Interviewer: The target is a tetratricopeptide repeat protein from Nocardioidaceae: MSEFEFTAPRAIFMPQRGYEDAYRTAYDLLVRRFPAEALSLIEPALAEDSDHRGLLTLRAWAYMLRAQLGRAEADLRALVERDPSDAWALHGLGRVLERQFRPAEALGYLRLAAVMSDDYDHQAAVYRVEQQLARES

The starting nanobody, numbered sequentially like the target, is: QLQLVESGGGLVQAGGSMRLSCAASGTVTLLFVGWHRQAPGKQRELVAIIVGGDTSYDDSVKGRFTISRDNTKNTVYLQMNSLKVEDTAVYYCAAAESVRVPVVYWGQGTQVTVSS

The two are predicted to dock like this:
């Protein structure tokens, strides 16, 4: 049984000049699983506005889809530092840490995500990692 | 270590009001507190969260429930107005101190029963 893929973040309507089209196009590309193409739009926009939370979210998602786990981790940490209630980013960070074979660190972030959302995938990830750690002890 | 104690639950008629409290032991400043509830035979669901000064609510309780914090007492409240039978559940608080050391603490739960 394959693990469930990362859930898409909620789309953000952001009427900002210069970035609305890049955001919408990149989001659509990521839904269709074209992360390399999405990054080609995201990276130049972030170079101009490195604090754009919407684009940073999409870049993290793209890195996760490409299994660029170190880069995904860096972006997800930046997101959760700015918004500790971002359940998507907390869950993503936990999943990225899990895939890097760091389940003890992952568990804390997965638990935070689960208390901030009603997403069954968030709760399932907590259970899975708890069972793994119990077997390894 | 950190303990969370819920109080304020009980029996109330539909349309009534009730205030739940979640008190944290010690002097620790909490990053966030959330209220969850679990009705019989259902899965636990998020009701409300407060992070810093920002609040968020499940759609089913918006306009009826208010979460607030009194940092001088290290206590978070859930004011529940216009209660419905569907709000009947065990209510749990959950809290964490920081995202840098991400540990979640849960309370023991308090029963809220709304009678028609």
């Amino acid at each position: 049984m394959s693990e469930f893929e990362f859930t898409a973040p909620r789309a953000i309507f952001m009427p900002q000049r210069g970035y609305e089209d890049a955001y919408r196009t990149a989001y659509d590309l990521l839904v269709r699983r074209f992360p390399a193409e999405a990054l080609s739009l995201i990276e130049p926009a972030l170079a101009e506005d490195s604090d754009h939370r919407g684009l940073l979210t999409l870049r993290a998602w793209a890195y996760m889809l490409r299994a660029q786990l170190g880069r995904a981790e860096a972006d997800l940490r930046a997101l959760v530092e700015r918004d500790p209630s971002d359940a998507w980013a907390l869950h993503g960070l936990g999943r990225v840490l899990e895939r890097q074979f760091r389940p003890a660190e992952a568990l804390g972030y997965l638990r935070l995500a689960a208390v901030m959302s009603d997403d069954y995938d968030h709760q399932a990830a907590v259970y899975r990692v708890e069972q793994q750690l119990a077997r390894e002890s | 270590q950190l303990q969370l104690v819920e109080s304020g639950g009980g029996l109330v008629q539909a349309g009534g009001s009730m205030r739940l409290s979640c008190a944290a032991s010690g002097t620790v400043t909490l990053l966030f507190v959330g209220w969850h509830r679990q009705a019989p035979g259902k899965q636990r669901e998020l009701v409300a969260i407060i992070v810093g000064g920002d609040t968020s609510y499940d759609d089913s309780v918006k306009g009826r429930f208010t979460i607030s914090r009194d940092n001088t007492k290290n206590t978070v409240y859930l004011q529940m107005n216009s209660l419905k039978v569907e709000d009947t559940a065990v209510y749990y608080c959950a809290a964490a101190e920081s995202v840098r050391v991400p540990v979640v603490y849960w309370g023991q739960g308090t029963q809220v029963t709304v009678s028609s």

Designer: All structures and outcomes here are computed predictions, not laboratory measurements.

Interviewer: The binder's Val104, in CDR3, rests against the target's Arg111, Leu112 and Val115. Does p.Val104Met weaken or strengthen binding?

Designer: It greatly weakens predicted binding, so the starting design remains our reference, the best so far. The mutant has no reliable bound arrangement. Methionine may be too long to sit against this helix.

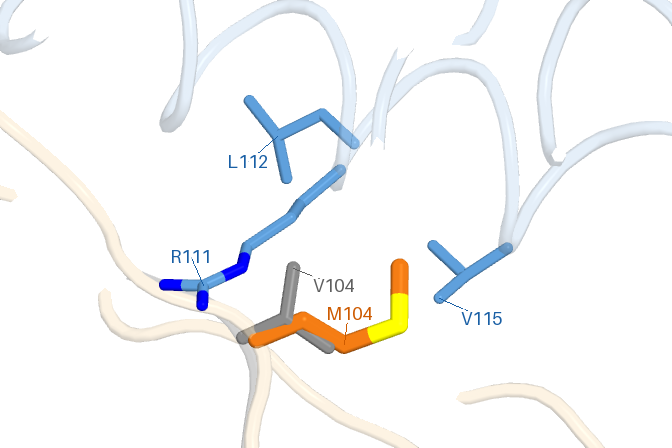
Substitution p.Val104Met is overlaid on the reference pose, with the old side chain gray, the new one orange, and target Arg111, Leu112 and Val115 blue. The close-ups each come from a single predicted structure, whose polar contacts are dashed; a bond that most other predictions lack is treated as absent in the text.

Interviewer: In the binder, CDR1's Leu31 touches target Pro84, and CDR2's Asp58 lies near target Asp118. How does p.Leu31Ile with p.Asp58Lys rank against the reference?

Designer: The mutant is predicted to bind more strongly, and both substitutions carry forward. Ile31 still touches Pro84, while Lys58 forms a salt bridge with Asp118. Replacing repulsion with attraction could help, but this pair doesn't separate the two effects.

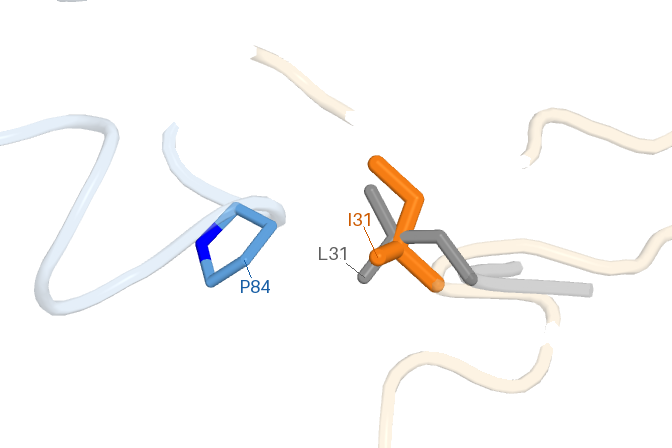
Substitution p.Leu31Ile is shown beside target Pro84.

Interviewer: CDR3's Val99 contacts target Val80 and Pro84, with a backbone hydrogen bond to Tyr109. How does binding shift, if at all, with p.Val99Ser?

Designer: It shifts sharply downward in the prediction. Ser99 makes no lasting contact, probably being too small and polar for this patch. Binder Arg100 gains a backbone bond to Tyr109, but loses its salt bridge to target Glu81 and approaches the target's positive Arg77.

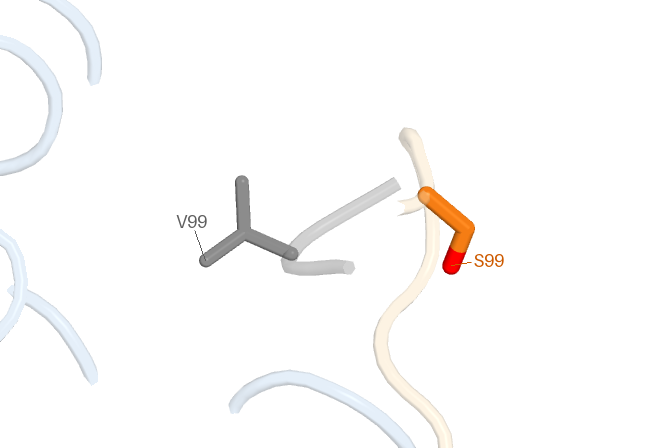
Substitution p.Val99Ser is shown with the old binder overlaid on the new pose and no target residue near enough to draw.

Interviewer: CDR3's Pro102 sits against target Gly108, Tyr109 and Leu112. Does p.Pro102Trp weaken or strengthen binding?

Designer: It weakens modelled binding severely, leaving no dependable pose. Glycine leaves room for a close approach to the helix, which likely suits a compact proline better than a bulky tryptophan.

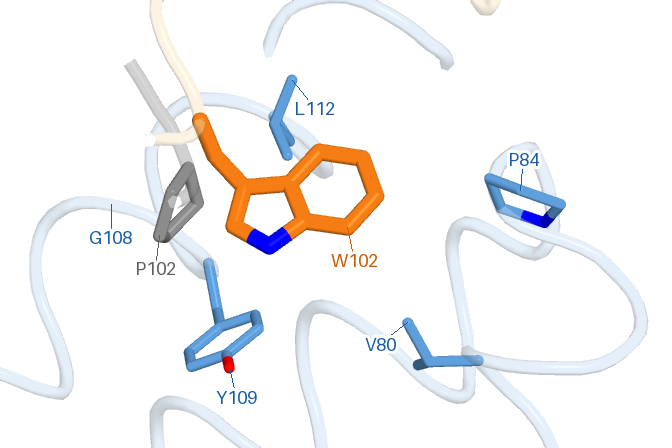
Substitution p.Pro102Trp appears with target Val80, Pro84, Gly108, Tyr109 and Leu112.

Interviewer: CDR3's Ala94 has no consistent target contact. Which binds more strongly, p.Ala94Val or the reference?

Designer: The mutant, by prediction, and it becomes the reference. Val94 reaches target Val115, plausibly filling a hydrophobic gap, and binder Arg100 gains a backbone bond to target Tyr109. The improvement comes despite losing the Lys58 salt bridge and the contacts of binder Ile31 and Val99 with Pro84.

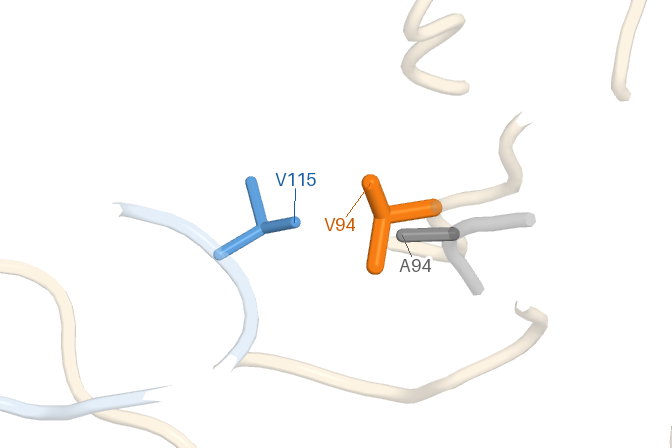
Substitution p.Ala94Val is shown beside target Val115.

Interviewer: CDR1's Phe32 lies against target Leu112, Val115 and Met116. Does binding shift with p.Phe32Leu?

Designer: Computed binding shifts upward, making this the new reference. Leu32 keeps Val115 and Met116. Binder Val99 regains Pro84, and binder Asp54 hydrogen-bonds to target Ser85, though close to the negative Asp83. The smaller side chain may let the surfaces settle together better.

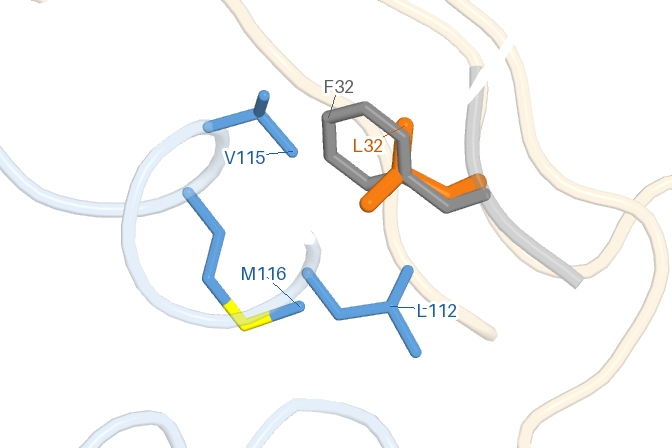
Substitution p.Phe32Leu appears with target Leu112, Val115 and Met116.

Interviewer: Binder Val94 touches target Val115, and Pro102 meets target Gly108, Tyr109 and Leu112. Do p.Val94Tyr and p.Pro102Thr together weaken or strengthen binding?

Designer: They are predicted to weaken it greatly, and no trustworthy pose emerges. Tyrosine may crowd Val115, and threonine may loosen the loop, but neither can be blamed individually.

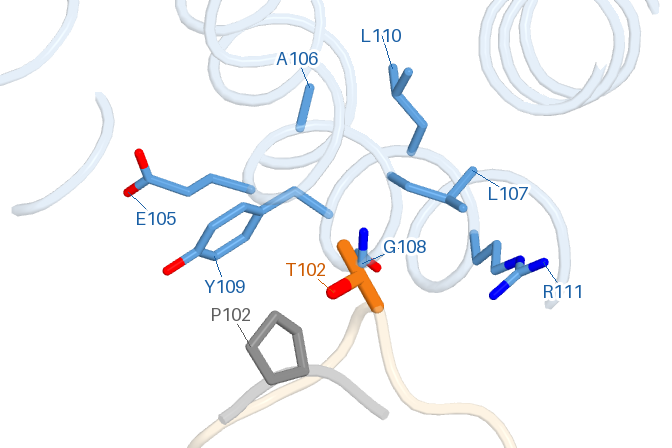
Substitution p.Pro102Thr is overlaid on the reference pose beside target residues Glu105 through Arg111.

Interviewer: With that same proline against Gly108, Tyr109 and Leu112, how does p.Pro102Val rank?

Designer: The reference is expected to bind far more strongly. Valine keeps all three contacts, and binder Leu32 gains Leu112. However, Val99 loses Pro84 and its Tyr109 bond, and Asp54 loses its Ser85 bond. This suggests that proline's ring shapes the loop as well as providing contact.

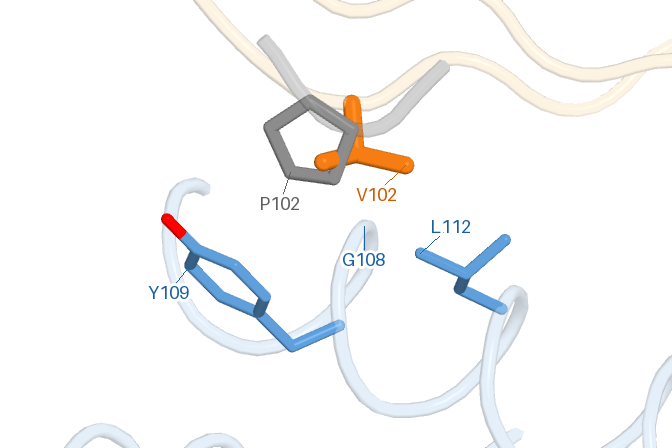
Substitution p.Pro102Val appears with target Gly108, Tyr109 and Leu112.

Interviewer: CDR2's Asp54 bonds to target Ser85 and sits near Asp83. How does binding shift, if at all, with p.Asp54Ser?

Designer: Predicted binding doesn't appreciably shift, so Asp54 stays. Serine only grazes Ser85. Losing a hydrogen bond and relieving repulsion may roughly cancel.

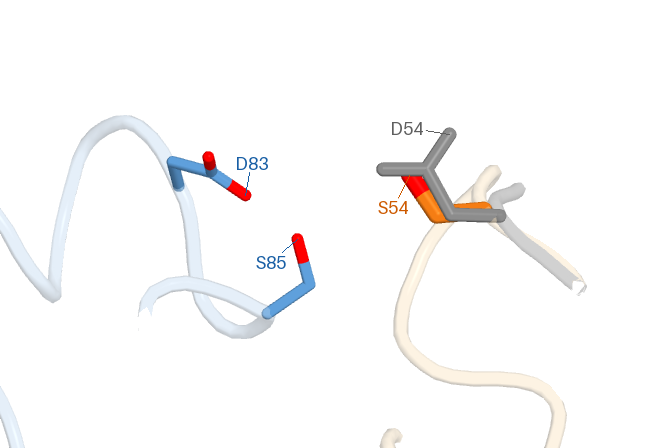
Substitution p.Asp54Ser is shown with target Asp83 and Ser85.

Interviewer: Binder Ile31 touches target Pro84 in the current reference. Does p.Ile31Met weaken or strengthen binding?

Designer: It weakens computed binding a great deal. Met31 finds no stable contact, and binder Leu32, Ile49 and Val51 lose Val115, Met116 and Pro84, respectively. New contacts from binder Gln43, Arg44 and Lys58 to target Tyr120, Gln123 and Asp118 don't compensate. A flexible, unbranched chain may hold Pro84 poorly, letting the binder tilt.

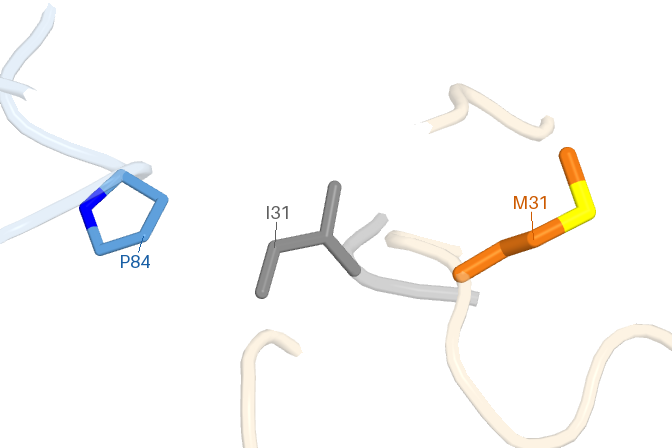
Substitution p.Ile31Met is shown beside target Pro84.

Interviewer: Binder Leu32 contacts target Val115 and Met116. Which binds more strongly, p.Leu32Ile or the reference?

Designer: The reference, by a wide predicted margin. Ile32 keeps only Met116, and Asp54 leaves Ser85 and Asp83, although binder Gln43 and Val99 pick up target Tyr120 and Leu112. Unlike leucine and phenylalanine, isoleucine branches next to the backbone, which may fit badly here.

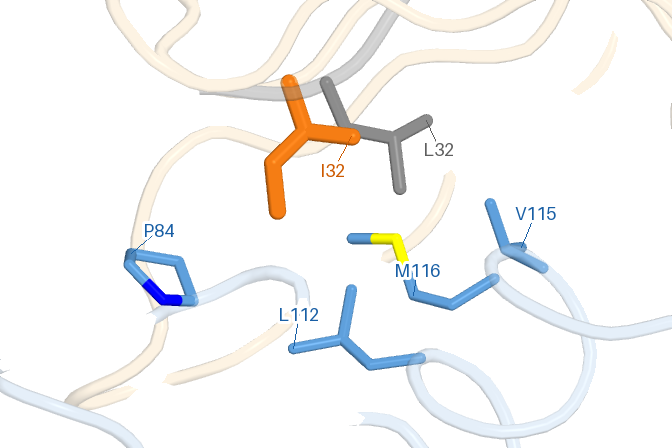
Substitution p.Leu32Ile appears with target Pro84, Leu112, Val115 and Met116.

Interviewer: CDR3's Arg100 forms a salt bridge with target Glu81. Does binding shift with p.Arg100Ser?

Designer: Not noticeably in the prediction, and the reference stands. Ser100 just brushes target Tyr109, and Val99 loses its backbone bond there. The salt bridge seems dispensable, perhaps because water competes for those charges.

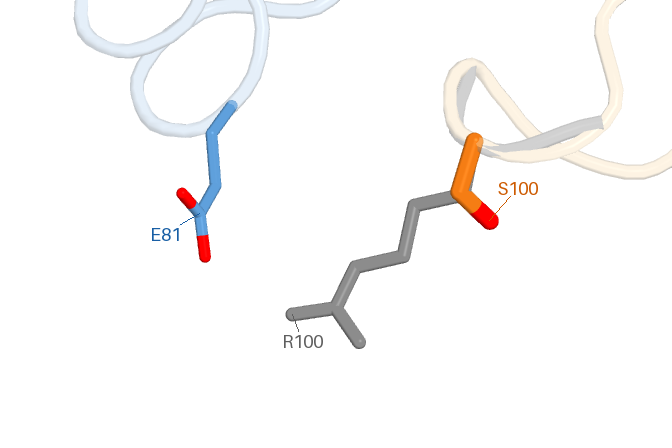
Substitution p.Arg100Ser is shown beside target Glu81.

Interviewer: At binder Ile31, against target Pro84, does p.Ile31Leu weaken or strengthen binding?

Designer: Neither; modelled binding is steady, and Ile31 stays. Leucine also touches Pro84, though Val99's bond to Tyr109 disappears. Either branched chain seems to serve. That hints that p.Asp58Lys drove the earlier paired gain, although the surrounding design has since changed.

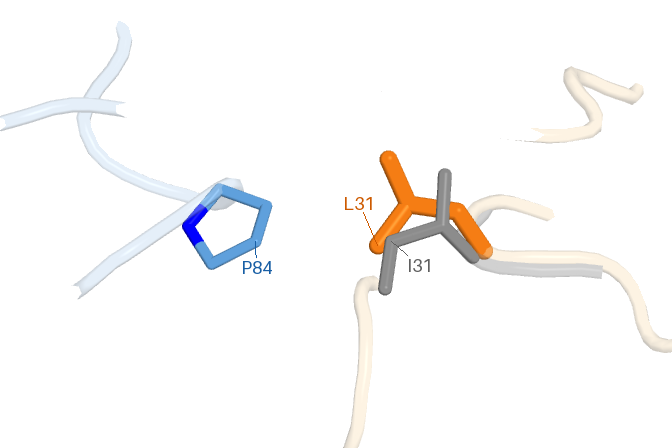
Substitution p.Ile31Leu is shown beside target Pro84.

Interviewer: Binder Val99 touches target Pro84 and bonds through its backbone to Tyr109. How does p.Val99Ile rank against the reference?

Designer: Their predicted binding looks equivalent, so Val99 stays. Isoleucine keeps both interactions and adds target Val80. Valine apparently supplies enough hydrophobic surface already.

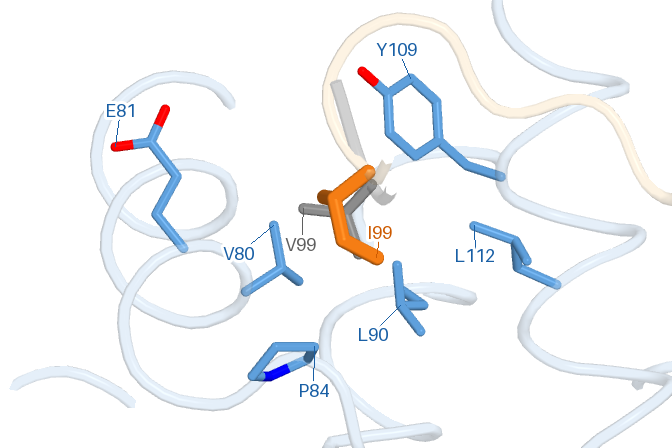
Substitution p.Val99Ile appears with target residues including Val80, Pro84 and Tyr109.

Interviewer: Returning to binder Ile31 and its Pro84 contact, how does binding shift, if at all, with p.Ile31Arg?

Designer: It is predicted to shift downward. Arg31 lies against target Leu112 instead, as Leu32 now also does. Val99 loses Pro84, Asp54 leaves Ser85 and Asp83, and binder Arg100 nears the target's positive Arg77 and Arg102. A long, charged chain probably suits Pro84 poorly.

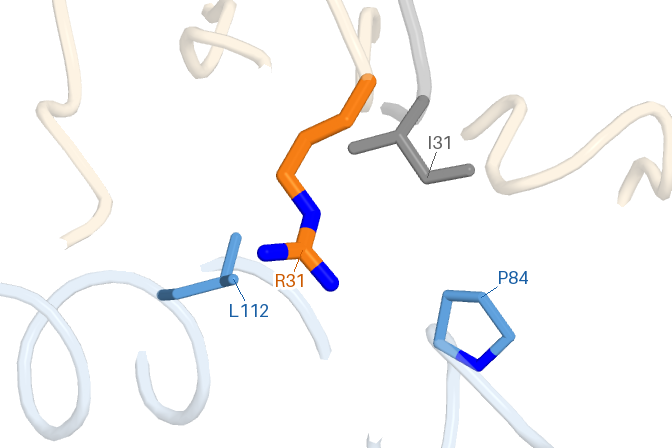
Substitution p.Ile31Arg appears with target Pro84 and Leu112.

Interviewer: Which design ranks best overall?

Designer: The one combining p.Leu31Ile, p.Phe32Leu, p.Asp58Lys and p.Ala94Val. Its interface is confidently modelled, and its predicted binding is far better than the start's. Its sequence is: QLQLVESGGGLVQAGGSMRLSCAASGTVTLILVGWHRQAPGKQRELVAIIVGGDTSYKDSVKGRFTISRDNTKNTVYLQMNSLKVEDTAVYYCVAAESVRVPVVYWGQGTQVTVSS

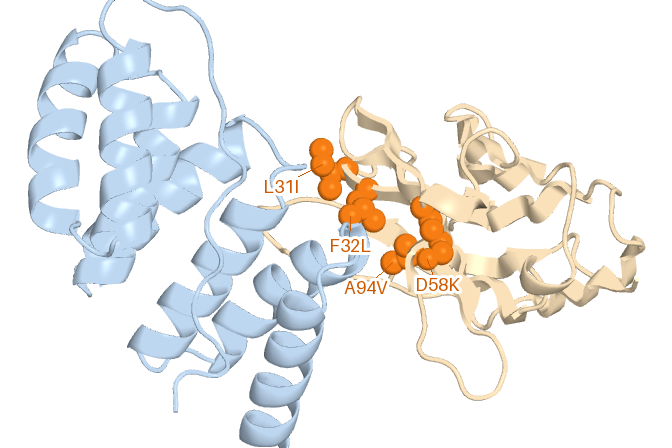
The whole final complex shows the target in pale blue and the binder in pale orange, with side chains that differ from the start as orange spheres.

Interviewer: What does this target want from a binder?

Designer: The predictions favor closely fitted hydrophobic side chains on two neighboring patches. The target helix from Gly108 to Met116 takes binder Leu32, Val94, Pro102 and Val104, supported by Ile49 and the framework's His36 and Trp106. The target loop around Pro84 takes binder Val51, isoleucine or leucine at 31, and valine or isoleucine at 99.

Polar side chains appear more negotiable: binder Asp54 and Arg100 each tolerate serine. Lys58 may help by avoiding repulsion from target Asp118, though its salt bridge is absent from the final model.

The predictions argue against replacing Pro102, putting methionine at 31 or 104, arginine at 31, or serine at 99. Shape counts alongside hydrophobicity, since even isoleucine in place of Leu32 carries a large predicted cost.